# Mutating a minibinder against D-ribose pyranase

The target is D-ribose pyranase from Oscillospiraceae.

Target sequence: MLETGLINRPMSDLLVSLGHTDCIAIADAGLPLPVGVPVVDVSLKVNMPTMTDVLEEVLQYFLCERYLLAAELERANPSIYRQTTDLLQKSLGAPEREIINHEDLKRKLSSCKGIIRTGDFHAYSNVLLYAGSSSRFTRECT

Starting minibinder: SKAKESFRKLIDENFDLLNAVRKEEGKAPLTKEEQFQRMLTVEHLVPNASAKEQLEALIFLMKQ

All structures here were predicted, and every verdict on binding was computed from their interfaces rather than measured.

## 1. K27Y

With K27Y, predicted binding was greatly improved, and the variant became the running best. In a binder loop, Lys27 had formed a salt bridge with target Glu103 and rested against target Tyr124. Tyr27 both hydrogen-bonded to Glu103 and packed against it, a combination that may suit this spot better than a flexible, charged chain. Binder Gln64 also gained a hydrogen bond to target His102, and binder Leu45 reached target Leu44.

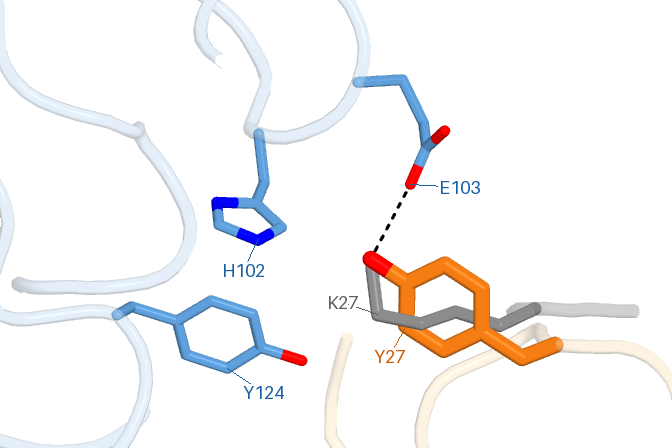
K27Y near target His102, Glu103 and Tyr124, with the old side chain in gray, the new one in orange and target residues in blue. Throughout, dashed lines are the polar contacts of just the one model drawn; only those that persist from model to model count as bonds in the text.

## 2. Q64N

Q64N came out ahead in the prediction and was carried forward. The binder's C-terminal residue kept its packing on target Pro32 and its hydrogen bond to His102, while adding a hydrogen bond to the backbone of target Gly30. Shortening the chain by one methylene probably placed the amide more comfortably.

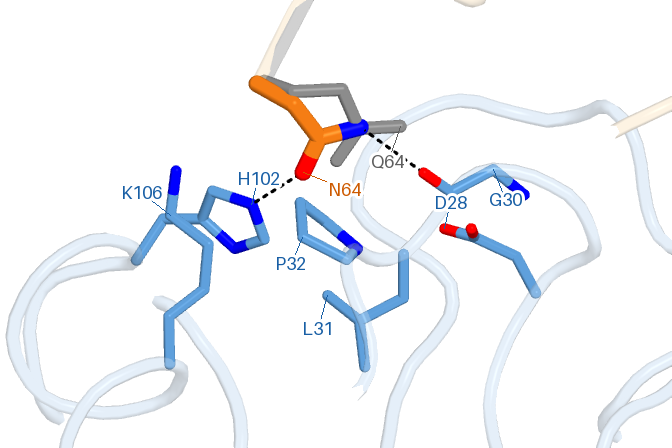
Q64N beside target Gly30, Pro32 and His102.

## 3. Y27H

Y27H was computed to be strongly unfavorable. His27 hydrogen-bonded to target Glu103 and Tyr124, but the smaller ring no longer packed on Glu103, suggesting that hydrogen bonding alone was insufficient here. Binder Arg38 also came close to the like-charged target Lys106, and binder Asn64 lost its bond to Gly30.

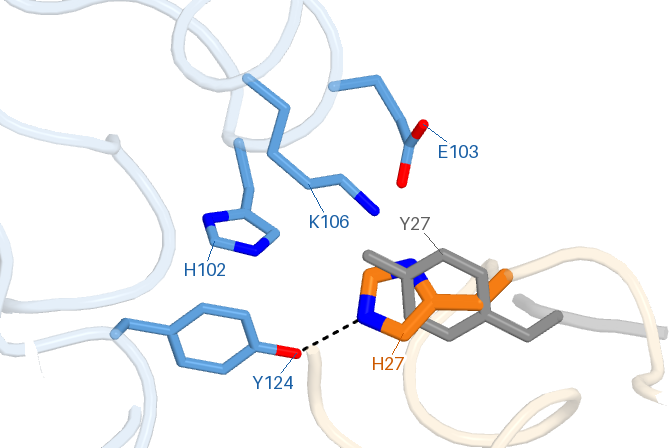
Y27H with target Glu103, Lys106 and Tyr124.

## 4. N64T

N64T fell behind the running best in the prediction. Thr64 still touched target Pro32 and hydrogen-bonded to His102, but missed the Gly30 backbone, and binder Tyr27 lost its hydrogen bond to target Glu103. A short, branched alcohol may be an imperfect substitute for the amide.

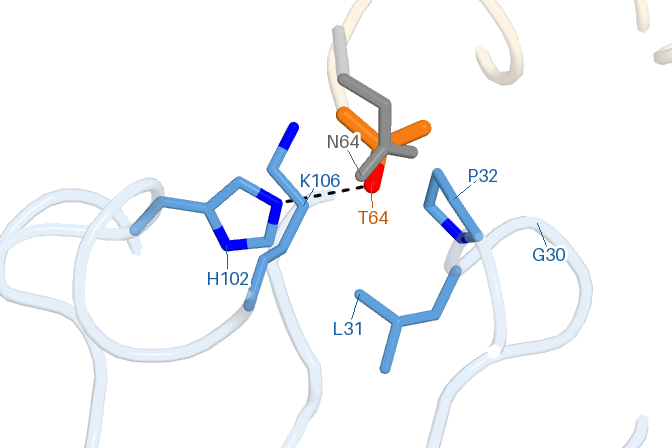
N64T among target Gly30, Pro32 and His102.

## 5. N64Y

Predicted binding was sharply reduced by N64Y. The model could not place this variant reliably, so there were no trustworthy contacts to interpret. One possibility is that the phenol ring was too large for the space Asn64 had occupied beside target Pro32 and His102.

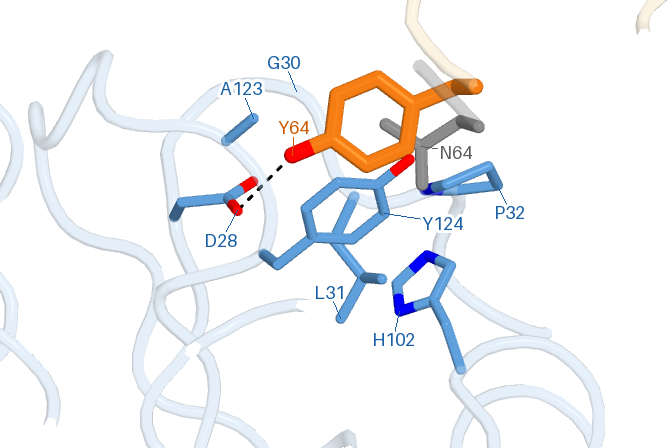
N64Y with target Gly30, Pro32 and His102.

## 6. V42W

V42W was predicted to be highly deleterious. In the binder's second helix, Val42 had nestled against target Ala29 and Phe121. Trp42 kept Ala29 but exchanged Phe121 for target Gly30 and Arg117. Binder Thr41, Leu45 and Lys63 lost contacts with target Arg117, Leu44 and Ala123, respectively, as though the indole had pushed the surfaces out of register.

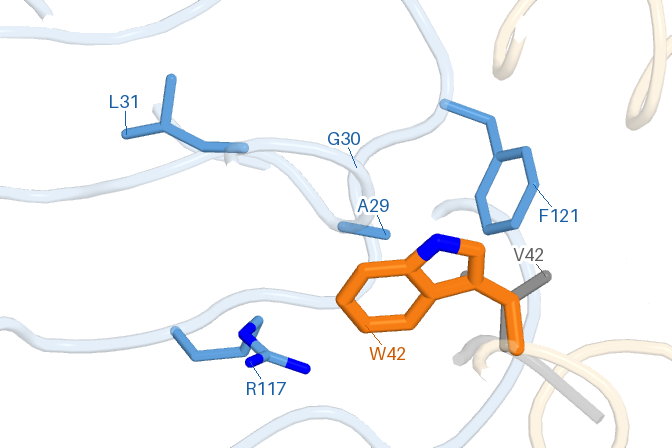
V42W near target Ala29, Gly30, Arg117 and Phe121.

## 7. K2P+H44R+P47A

K2P+H44R+P47A was computed to be favorable, and all three mutations entered the running best. In the second helix, binder His44 had only grazed the target, whereas Arg44 formed a salt bridge with target Asp41 and hydrogen-bonded to the side chain and backbone of Ser43. Binder positions 2, in the first helix, and 47, in a loop, made no lasting contact before or after.

Binder Val46 also gained packing on target Phe121, while the hydrogen bonds from binder Thr41 to Arg117 and from Asn64 to Gly30 disappeared. The new salt bridge was conspicuous, but this variant could not show which mutation mattered.

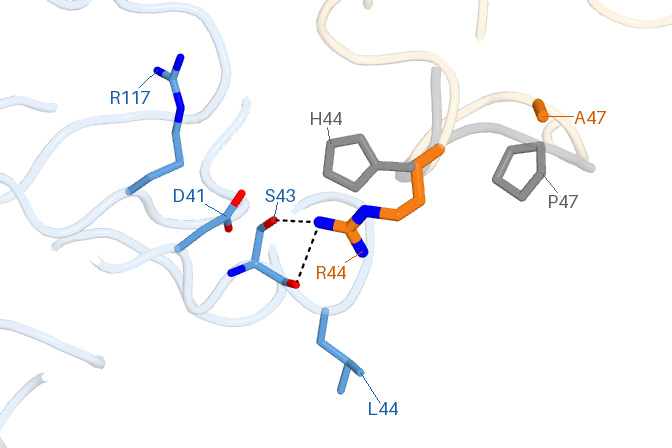
H44R and P47A, with target Asp41, Ser43 and Arg117.

## 8. N64W

N64W came out far behind in the prediction. Trp64 lay against target Gly30, Pro32 and His102 but gave up the hydrogen bond to His102. Binder Tyr27 also left target Glu103 and bonded to Tyr124 instead. Accommodating a large ring at the terminus seemed to disturb a useful contact elsewhere.

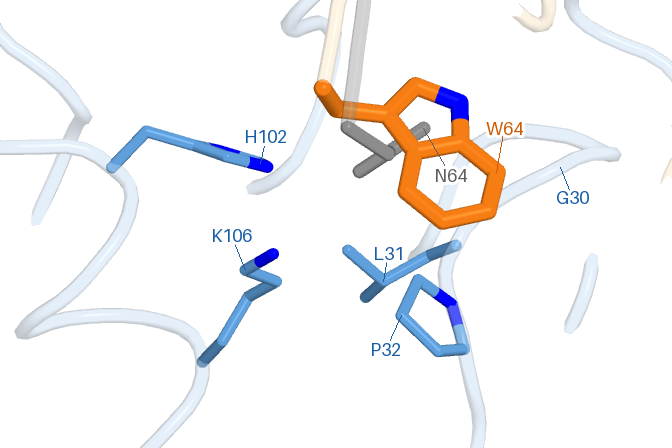
N64W alongside target Gly30, Pro32 and His102.

## 9. Y27K+R44P+N64Q

For Y27K+R44P+N64Q, predicted binding was greatly reduced. Lys27 recovered the salt bridge with target Glu103 but lacked tyrosine's packing, and Pro44 held neither target Asp41 nor Ser43. Gln64 lost the His102 hydrogen bond and made a backbone hydrogen bond with target Lys106. Reversing two earlier gains plausibly contributed, although the individual costs could not be separated.

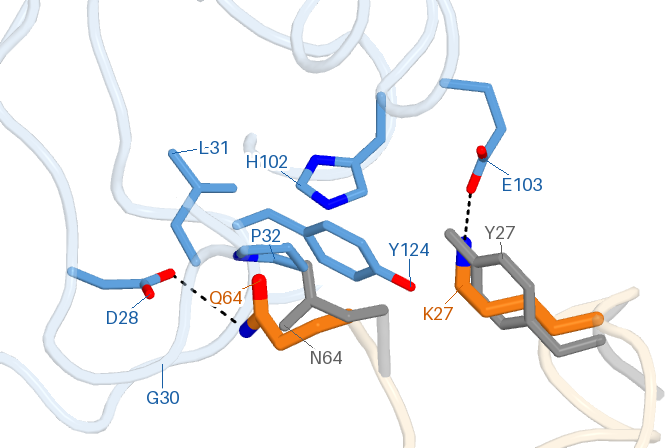
N64Q and Y27K near target Gly30, Pro32, His102 and Glu103.

## 10. V42I+K63M+N64L

V42I+K63M+N64L was predicted to be strongly deleterious. Ile42 preserved valine's contacts with target Ala29 and Phe121. In the binder's tail, Met63 kept target Ala123 but lost Tyr124, and Leu64 packed on Gly30 and Pro32, with a backbone bond to Lys106 replacing the bond to His102. The more hydrophobic tail was a reasonable suspect, but no mutation was isolated.

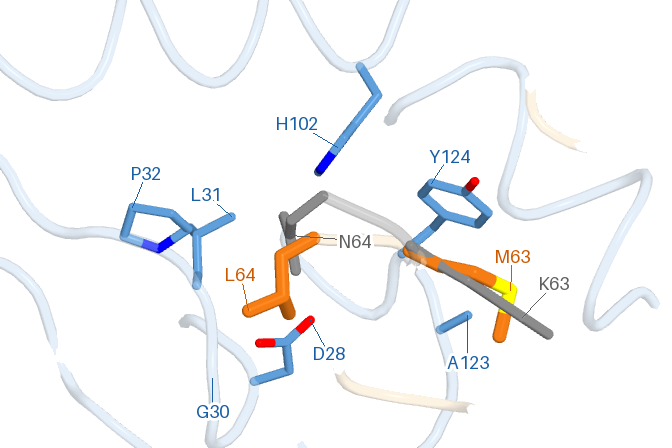
N64L and K63M with target Pro32, His102, Ala123 and Tyr124.

## 11. A57M

A57M was computed to be unfavorable. Ala57, in the binder's third helix, had sat against target Phe121, and methionine kept that contact while extending to target Val46. Binder Thr41 regained its backbone bond to target Arg117, but binder Arg44 now lay near that same positive residue. Repulsion or crowding may have outweighed the extra packing.

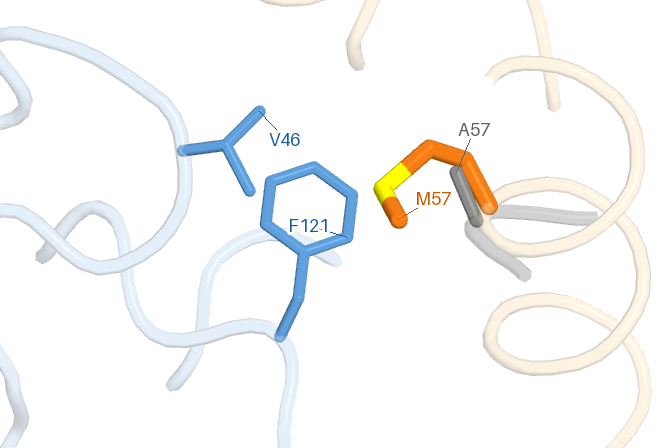
A57M next to target Val46 and Phe121.

## 12. N64H

The prediction put N64H well behind the running best. His64 looked well connected, hydrogen-bonding to target Asp28 and His102 and packing along Gly30, Leu31 and Pro32. Binder Tyr27, however, lost its hydrogen bond to Glu103. The contacts explained the size of the drop poorly, though every ring tried at position 64 had fared badly.

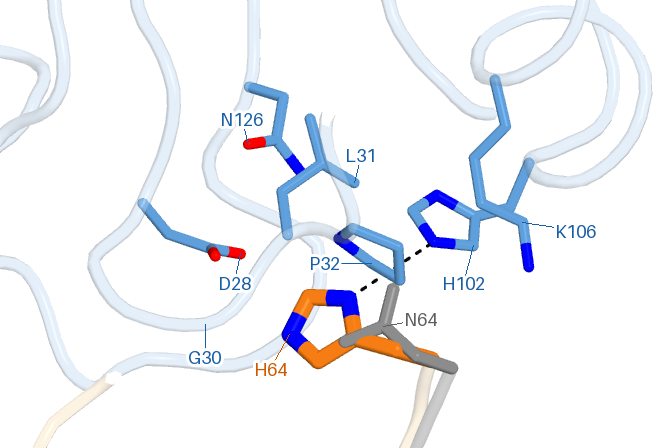
N64H amid target Asp28, Gly30, Leu31, Pro32 and His102.

## 13. R44Q

R44Q left predicted binding essentially unchanged, and the running best kept its arginine. Gln44 made no persistent contact, giving up target Asp41 and Ser43, while binder Thr41 recovered its backbone bond to target Arg117. Either that compensated, or the salt bridge had been worth little, as is common when charges remain exposed to water.

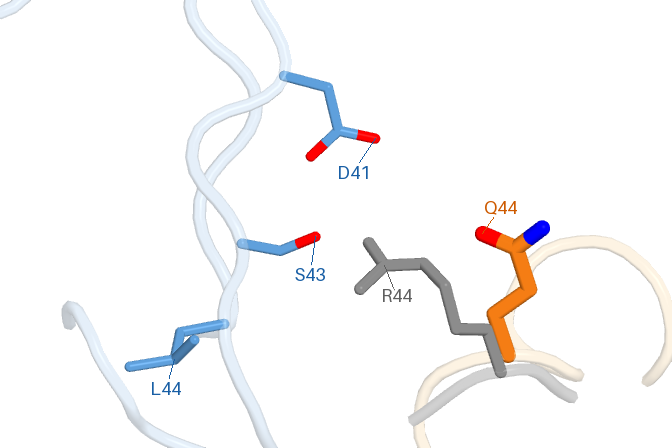
R44Q near target Asp41, Ser43 and Leu44.

## 14. Y27K

On its own, Y27K was predicted to be deleterious. Lys27 paired with target Glu103, but lost the ring's packing and brought its positive charge near target Lys106. New contacts from binder Leu61, Lys63 and Asn64 did not make up the difference. With opposite charges side by side, this patch may favor a neutral hydrogen-bond donor.

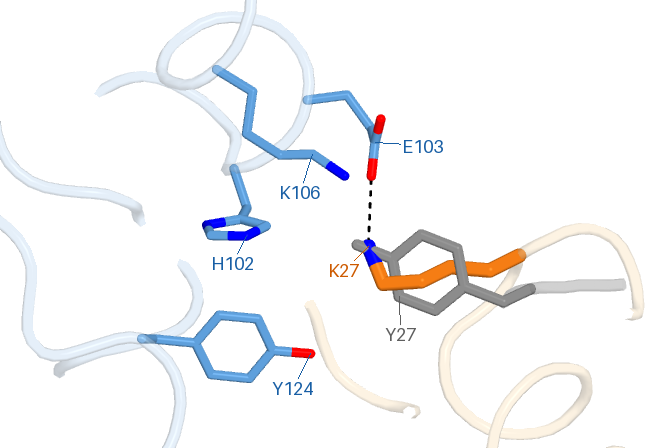
Y27K beside target Glu103, Lys106 and Tyr124.

## 15. E25P

E25P greatly reduced predicted binding. Glu25, in the binder's first helix, had formed a salt bridge with target Arg75 and a hydrogen bond to Tyr124, and proline made neither. Binder Glu24 took over Arg75 but approached the like-charged target Glu72, and Tyr27 lost its bond to Glu103. Since proline also disrupts helices, both the missing carboxylate and a distorted backbone may have contributed.

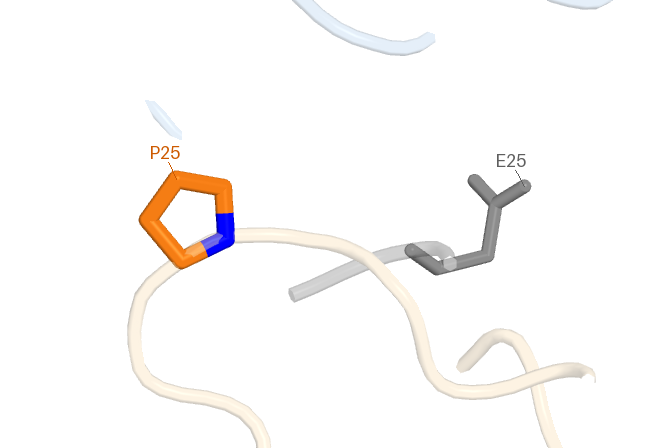
E25P, with the old binder laid onto the new pose and no target residue near enough to be drawn.

## 16. V42Y+R44F+F60M

V42Y+R44F+F60M was computed to be highly unfavorable. No dependable binding pose emerged, leaving the new contacts unknown. The variant altered binder Val42 and Phe60, which had both packed on target Ala29 and Phe121, and removed the polar contacts of Arg44. Disruption of that shared packing seemed likely, but could not be pinned on one mutation.

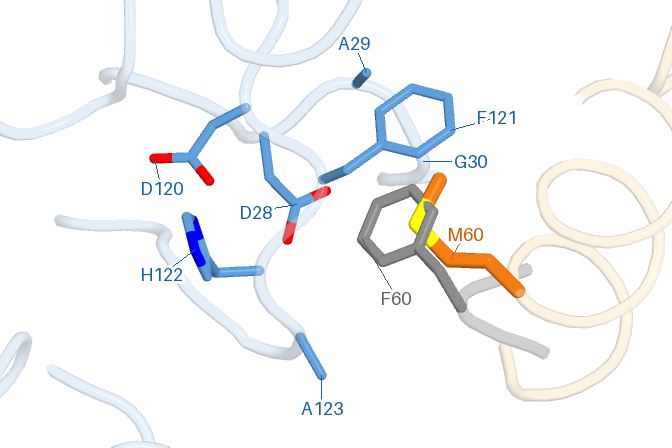
F60M with target Asp28, Ala29, Gly30, Phe121, His122 and Ala123.

## 17. S6Q+Y27L+N64Q

S6Q+Y27L+N64Q finished far behind in the prediction. Binder position 6, in the first helix, stayed clear of the target. Leu27 packed on target Glu103 but could not hydrogen-bond to it. Gln64 bonded to target Asp28 and, through its backbone, to Lys106, but lost His102. Either missing hydrogen bond could have mattered.

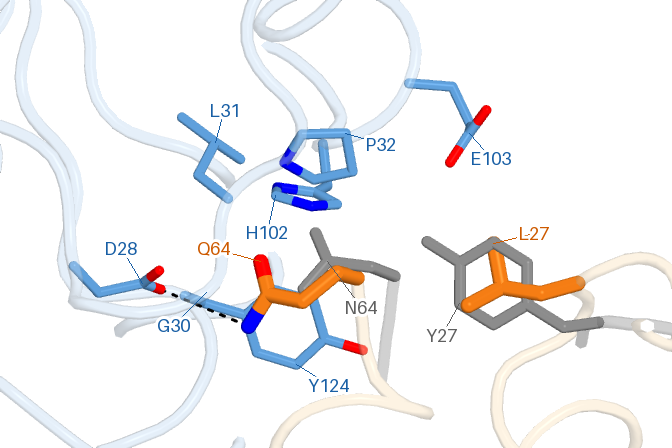
N64Q and Y27L among target Asp28, Pro32, His102 and Glu103.

## 18. R44P

R44P was predicted to be neutral and was not carried forward. As with glutamine, the contacts with target Asp41 and Ser43 vanished and binder Thr41 regained its bond to Arg117. Tolerance of even proline suggested that this position asked little of its side chain, and that the loss in variant 9 came mainly from the other two mutations.

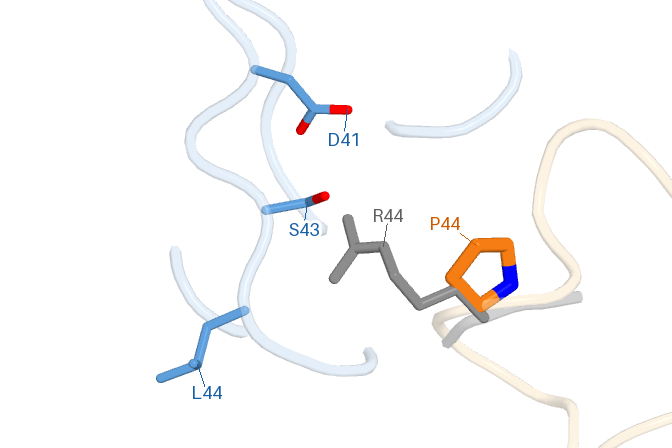
R44P with target Asp41, Ser43 and Leu44.

## 19. F60K

Predicted binding fell steeply with F60K. From the binder's third helix, Phe60 had packed against two target loop segments, Asp28 to Gly30 and Phe121 to Ala123. Lys60 formed a salt bridge with Asp28 but retained packing only on Phe121 and Ala123. A slender, charged chain apparently could not replace the ring's broad nonpolar surface.

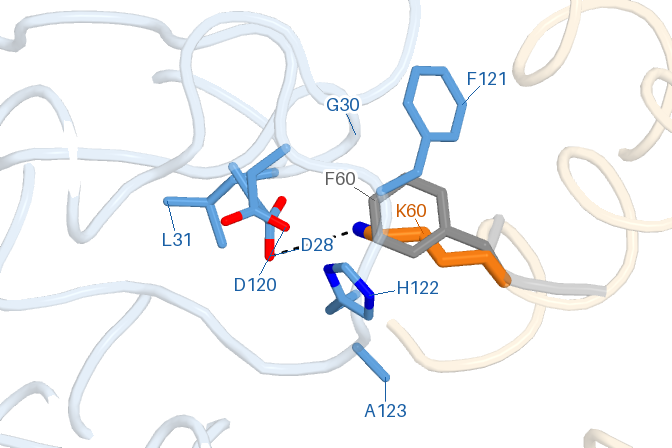
F60K between target Asp28, Gly30, Phe121, His122 and Ala123.

## The final design

The best design overall was variant 7, carrying K2P+K27Y+H44R+P47A+Q64N. It came out far ahead of the starting design in the prediction, with a confidently modelled interface.

Final sequence: SPAKESFRKLIDENFDLLNAVRKEEGYAPLTKEEQFQRMLTVERLVANASAKEQLEALIFLMKN

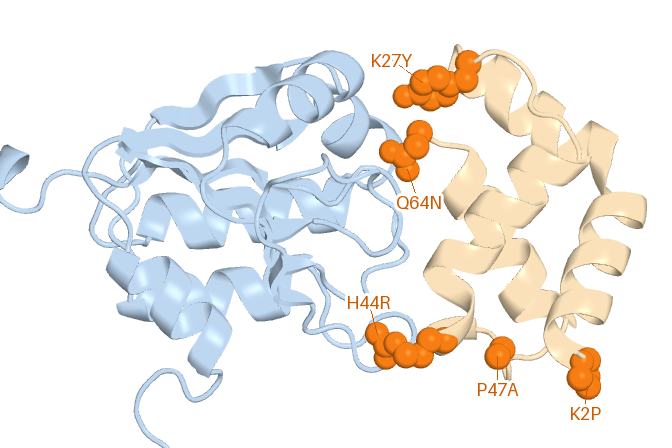
The final complex, with the target in pale blue, the binder in pale orange and side chains that differ from the start as orange spheres.

## What the target wants from a binder

The predictions favor a close-fitting nonpolar center around target Phe121, supplied by binder Val42, Leu45, Val46, Ala57 and Phe60. They favor an aromatic ring at position 60, spanning the Ala29 and Phe121 loops, and small side chains at 42 and 57, where tryptophan and methionine, respectively, were unfavorable.

Around that center, they favor specific polar residues. Tyrosine at binder position 27 both packs on and hydrogen-bonds to target Glu103, and a compact asparagine at 64 fits against target Pro32 and His102. Binder Glu25, paired with target Arg75 and Tyr124, appears worth keeping, although only proline was tried in its place. Binder Lys63 lies on target Ala123 and Tyr124 but was never changed alone. Position 44 appears permissive despite arginine's salt bridge.

The changes to avoid, by these predictions, are rings at the binder's C-terminus, extra bulk beside target Phe121, proline at position 25, and trading the aromatic packing at 27 or 60 for a salt bridge.